Student: The target, a DUF1987 domain-containing protein from Bacteroidota, offers a helical site where nonpolar side chains lie among both basic and acidic ones. How can a minibinder cover the greasy parts while satisfying the charges?

The target sequence is: MENYSLEASPKTPEIKFDLKQGSLQIKGWSVPENALEFYIPLMDALDKYADIAKPTTKVNIELEYFNTSTSKSIMGVLKKLERIHNGGSEVTVNWHYDKDDEDMLQAMEDYKQVVNIPIQGIVIPDKN

The starting binder is: MSKRERFEAFISIIIKIILDLIIDIVNNPGLSDEEIAEKIDDTKDLILFHILRYKRQEAKAAQ

Folding the sequences together gives this model.
Amino acid sequence: MENYSLEASPKTPEIKFDLKQGSLQIKGWSVPENALEFYIPLMDALDKYADIAKPTTKVNIELEYFNTSTSKSIMGVLKKLERIHNGGSEVTVNWHYDKDDEDMLQAMEDYKQVVNIPIQGIVIPDKN
Amino acid sequence: MSKRERFEAFISIIIKIILDLIIDIVNNPGLSDEEIAEKIDDTKDLILFHILRYKRQEAKAAQ
Repeated sequence: MENYSLEASPKTPEIKFDLKQGSLQIKGWSVPENALEFYIPLMDALDKYADIAKPTTKVNIELEYFNTSTSKSIMGVLKKLERIHNGGSEVTVNWHYDKDDEDMLQAMEDYKQVVNIPIQGIVIPDKN
Repeated sequence: MSKRERFEAFISIIIKIILDLIIDIVNNPGLSDEEIAEKIDDTKDLILFHILRYKRQEAKAAQ
């Protein structure tokens, strides 16, 4: 079972998925020209992980910005995590957002109302 | 944006979501009943996500 890892670029986030530890991190900017194409490998990795899901699965979403096409891909990720959660892995999602980013906080709340997994907001401290 | 423009944008998003589901099923005739049901459930939640956002946007615009 191979981990899935991708370095950040100006238009796409860093992705680190450790299937052996049950941890997933998505960090940076997500404005890919083709969100479906960009996120398919992560969807495939989540499908493989579901067969061997660890007792706990910890997810950190640290997106500074994402476009509308990414919002569909994020829903796809969360739905796969929901199935993993329903399958017995204790999934927790930490959604990081800047204190003054009302849009990112609202996005978290919108997803939280729809999917049945624990999503917890983590405020990123300001730089004074 | 005007009220009409916000509504038209919202409808366009919903139509695309539904069309994408239909096209996906048609282009993958080997999908099992379970796989189709899963895609429908995902689509339902994506539609709900956008409905809730639209309602919130309209409530805010009315203030």

Tutor: All structures and changes in binding here come from computation, not measurement. The binder has 63 residues, and every target residue we discuss has a higher number. Its helix 2 sets acidic side chains against target Lys79 and Arg83, Leu46 and Phe49 against Met75, and Arg56 against Asp110. From helix 1, Asp20 pairs with target Lys72. Each design is compared with the parent sequence, the best so far, and only an improvement replaces it.

Student: What does F49D+R56H do?

Tutor: It is predicted to bind far worse. In the parent, binder Phe49 lies against target Met75, Asp110 and Tyr111, while Arg56 forms a salt bridge with Asp110. The variant has no reliable placement, but putting a carboxylate near Asp110 while removing a positive partner is plausibly costly.

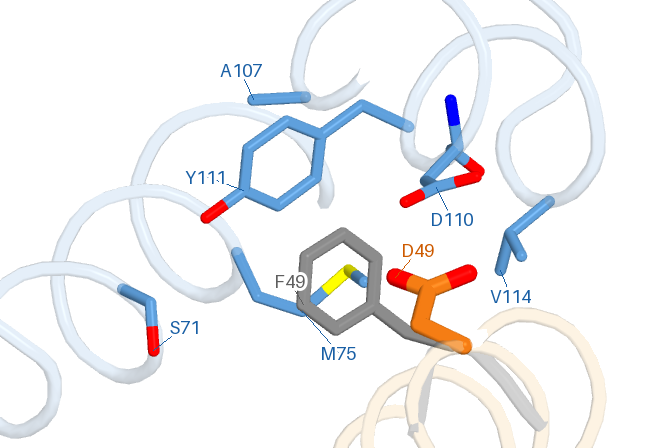
F49D overlaid on the parent's pose near Met75, Asp110 and Tyr111, with the old side chain gray, the new one orange and target residues blue. Each close-up shows one of several predicted models, with close polar atoms joined by dashes; the description keeps to bonds found in a majority of the models.

Student: And A9E+E38R?

Tutor: This scores below the parent. Binder Ala9, in helix 1, has no consistent target contact, whereas Glu38 pairs with target Arg83. Reversing that charge could cause repulsion, though the new geometry is uncertain.

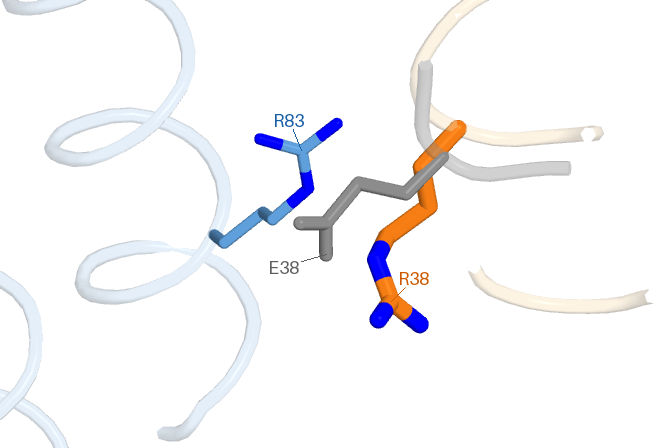
E38R beside target Arg83.

Student: What about E38G+D42E?

Tutor: The pair is predicted to be very damaging. Both original binder residues form salt bridges with target Arg83. Glycine removes one carboxylate and may loosen the helix, while glutamate lengthens the other side chain. No dependable pose shows which matters.

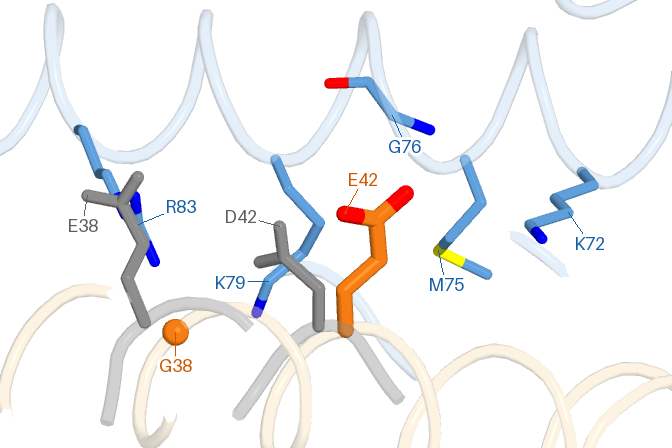
E38G+D42E near target Lys79 and Arg83.

Student: How does F49L+R56L fare?

Tutor: It is predicted to bind much more weakly, with no settled arrangement. Leucine keeps binder position 49 nonpolar, so greasiness there is not enough in this pairing. Losing the aromatic ring, the salt bridge to target Asp110, or both may be responsible.

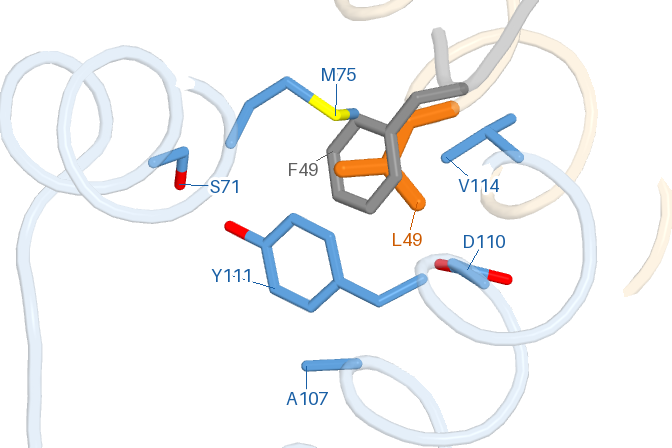
F49L near target Met75, Asp110 and Tyr111.

Student: And L46I+F49S?

Tutor: That scores far below the parent. Binder Leu46 and Phe49 both cover target Met75. The new contacts are unclear, but small, polar serine probably leaves nonpolar surface bare, and isoleucine branches differently from leucine.

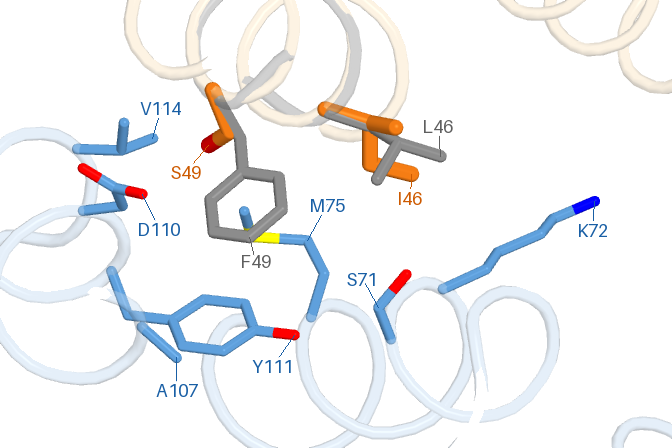
L46I+F49S overlaid on the parent's pose near target Lys72, Met75 and Tyr111.

Student: What happens with D42E+H50T?

Tutor: It is predicted to be very harmful, and the binder cannot be placed reliably. Its Asp42 originally meets target Lys79 and Arg83, while His50 only grazes Ser71. Both designs containing D42E fare badly, suggesting that charge alone is insufficient, although neither isolates it.

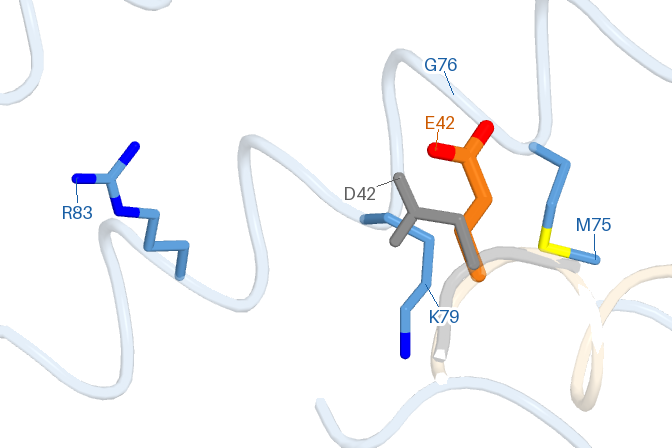
D42E near target Lys79 and Arg83.

Student: How about E38F+L46Y?

Tutor: This is predicted to bind better and becomes the parent sequence. Binder Phe38 gives up the salt bridge but rests against target Arg83, with a backbone hydrogen bond to it. Tyr46 keeps leucine's contacts with target Lys72 and Met75 and also reaches Ser71. Broader coverage may explain the gain, even though binder Arg53 loses contact with Asp110.

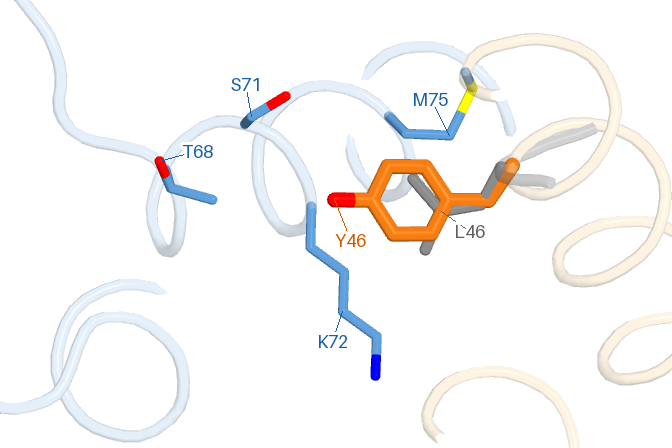
L46Y near target Ser71, Lys72 and Met75.

Student: What does D41E+L52V do?

Tutor: It is predicted to bind far more weakly. Binder Asp41 pairs with target Lys79 close to the like-charged Glu82, and Leu52 touches Gln113. These conservative mutations alter reach, but without a trustworthy pose the size of the loss is unexplained.

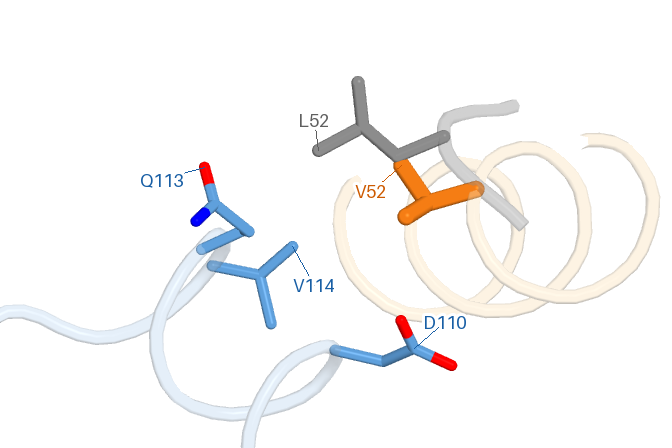
L52V near target Asp110, Gln113 and Val114.

Student: And D45S+Q57R?

Tutor: The pair is predicted to be advantageous, so both carry forward. Binder Ser45 replaces a salt bridge to target Lys79 with a hydrogen bond, removing a negative charge near Glu82. That may relieve repulsion while retaining the lysine. Binder Arg57, like the glutamine, makes no lasting contact, and Phe38 loses its backbone hydrogen bond.

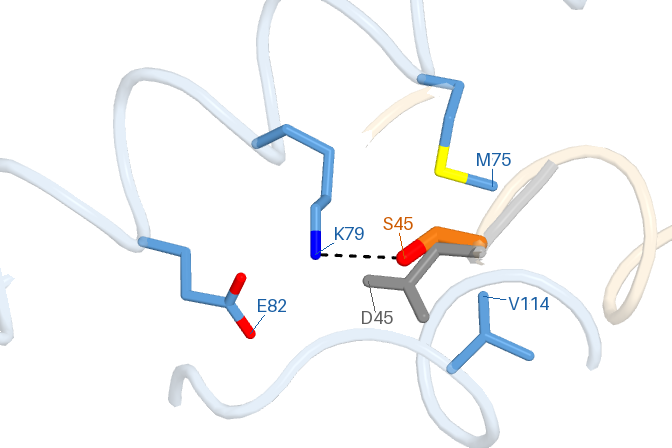
D45S near target Lys79 and Glu82.

Student: What about D41N+Y46H?

Tutor: It scores far below the parent and has no clear pose. Asparagine cannot keep binder Asp41's salt bridge to target Lys79. In the parent, Tyr46 covers target Ser71, Lys72 and Met75 and hydrogen-bonds to the Lys72 backbone, which the shorter histidine may not reach.

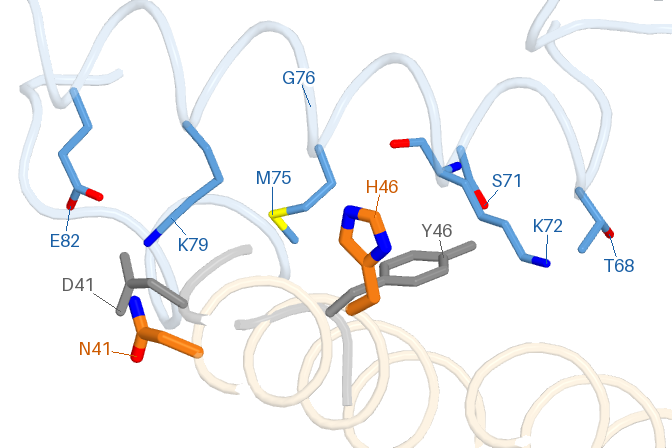
D41N+Y46H near target Lys72, Met75 and Lys79.

Student: How does S45I+Y46Q fare?

Tutor: It is predicted to bind much worse. Isoleucine lacks the hydroxyl that binder Ser45 offers target Lys79, and glutamine lacks the ring that Tyr46 lays against Lys72 and Met75. Either loss could matter, since the new contacts are unresolved.

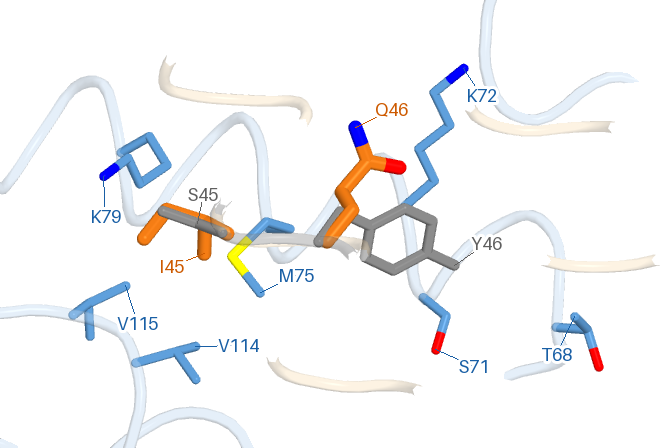
S45I+Y46Q overlaid on the parent's pose near target Lys72, Met75 and Lys79.

Student: And D42M+I51T+K55Q?

Tutor: This design is predicted to bind more tightly and becomes the parent. Binder Met42 trades the salt bridge with target Arg83 for packing along Lys72, Met75, Gly76 and Lys79, while Phe38 gains Lys79 and Lys80. Lysine's hydrocarbon stem can suit such nonpolar partners. Binder positions 51 and 55 make no steady target contact before or after, but could contribute indirectly.

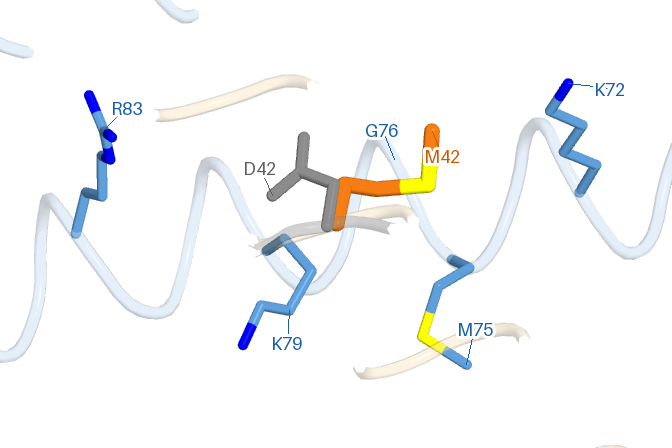
D42M near target Lys72, Met75, Gly76 and Lys79.

Student: What happens with F49Y+L52A+R56F?

Tutor: It is predicted to be harmful. Binder Tyr49 gains target Ser71 but loses Val114, and Ala52 touches Asp110 instead of Gln113. Phe56 still meets target Gln106 but cannot pair with Asp110, and binder Asp20 loses its bridge to Lys72. The missing charge pairs may outweigh the new packing.

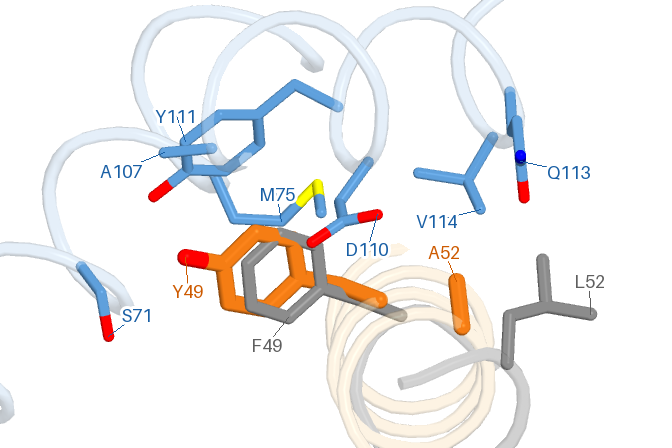
F49Y+L52A near target Met75, Asp110, Gln113 and Val114.

Student: How about F38Q+L48V?

Tutor: That is predicted to bind worse. Binder Gln38 keeps target Arg83 but loses Lys79 and Lys80, while the smaller Val48 still touches Val114. Reduced packing at either position might be the cause.

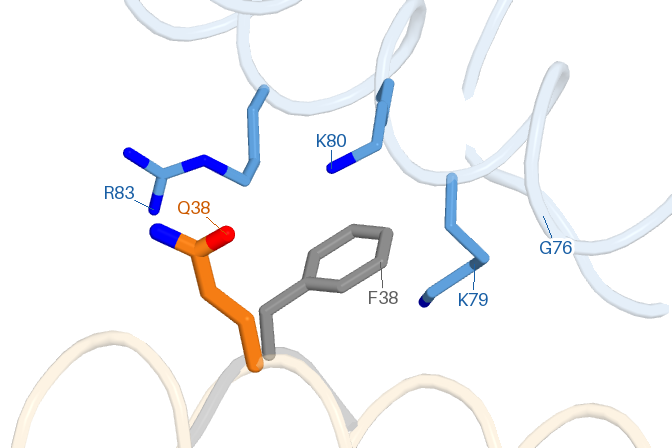
F38Q near target Lys79, Lys80 and Arg83.

Student: And Y46E+L48I?

Tutor: It is predicted to be severely damaging. Binder Glu46 touches only target Lys72, losing Met75 and tyrosine's hydrogen bonds to Ser71 and the Lys72 backbone. Ile48 retains target Val114, so the contacts point toward position 46 without proving it.

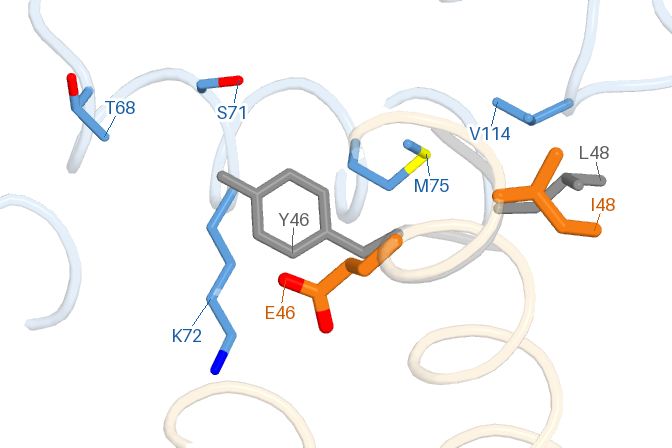
Y46E+L48I near target Ser71, Lys72, Met75 and Val114.

Student: What does E34Q+M42V+L48I do?

Tutor: It is predicted to be tolerated, about level with the parent, which stays. Binder Val42 keeps target Met75, Gly76 and Lys79 but not Lys72. Ile48 only brushes Val114, Gln34 loses a faint contact with Arg83, and Asp20's salt bridge disappears. New contacts, from binder Ser45 to Met75 and Tyr46 to the Thr68 backbone, may compensate.

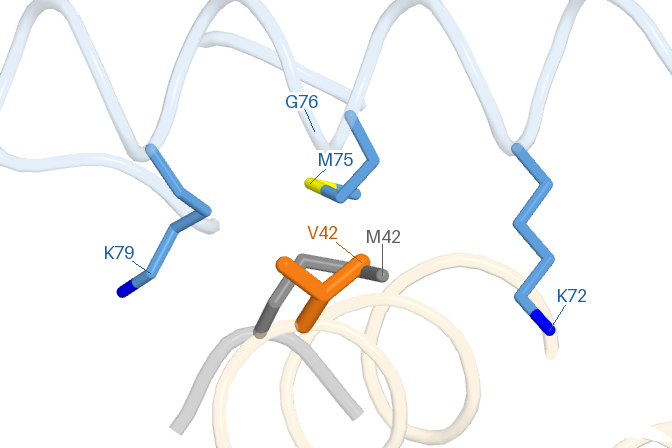
M42V near target Met75, Gly76 and Lys79.

Student: What about D20T+R56S?

Tutor: This scores far below the parent. Binder Thr20 scarcely reaches target Lys72, and Ser56 holds neither Gln106 nor Asp110. Losing both salt bridges together is the likely cost.

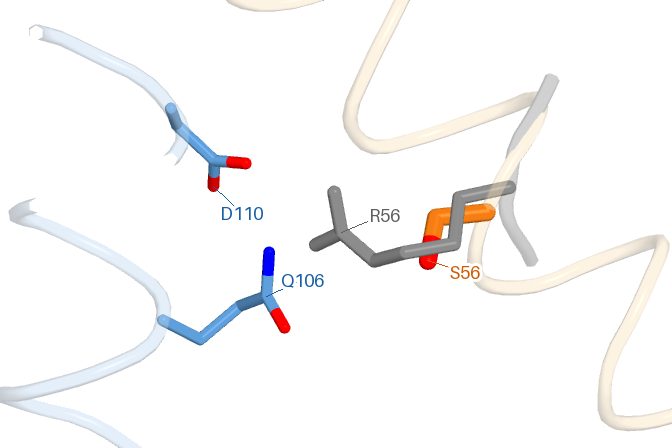
R56S near target Gln106 and Asp110.

Student: And F38E+M42D?

Tutor: The pair is predicted to be harmless but no better, so the parent stays. Both binder positions revert to their starting residues. Glu38 touches only target Arg83, Asp42 touches Lys79 and regains its bridge to Arg83, and Tyr46 loses its hydrogen bond to Ser71. Charge pairing apparently can replace packing here, which cautions against crediting Phe38 or Met42 alone for earlier gains.

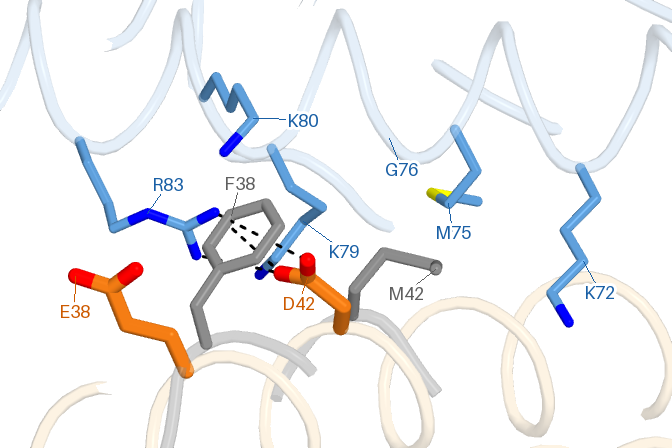
F38E+M42D near target Lys79, Lys80 and Arg83.

Student: Which design is best overall?

Tutor: The one carrying E38F+D42M+D45S+L46Y+I51T+K55Q+Q57R. It is predicted to bind far better than the start, with a confidently modelled interface.

Its sequence is: MSKRERFEAFISIIIKIILDLIIDIVNNPGLSDEEIAFKIDMTKSYILFHTLRYQRREAKAAQ

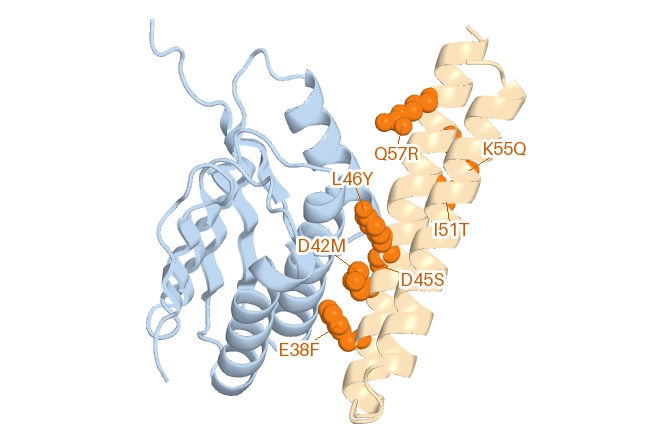
The whole final complex, with the target pale blue, the binder pale orange and side chains that differ from the start as orange spheres.

Student: So what does this target want from a binder?

Tutor: Mutations always come in groups here, so individual roles are inferred. The predictions favor an aromatic center, with binder Tyr46 and Phe49 around target Met75, and Leu48 and Leu52 against Val114 and Gln113. Around it they favor complementary charges: binder Asp20 with Lys72, Asp41 with Lys79, and Arg53 and Arg56 with Asp110. A small, neutral hydrogen-bonding residue suits binder position 45, near target Lys79 and Glu82. Positions 38 and 42 accept either the nonpolar pair or the original acidic pair.

The predictions disfavor designs that remove the rings at binder positions 46 or 49, put acids there, replace Arg56, or lengthen the aspartates at 41 or 42 to glutamate.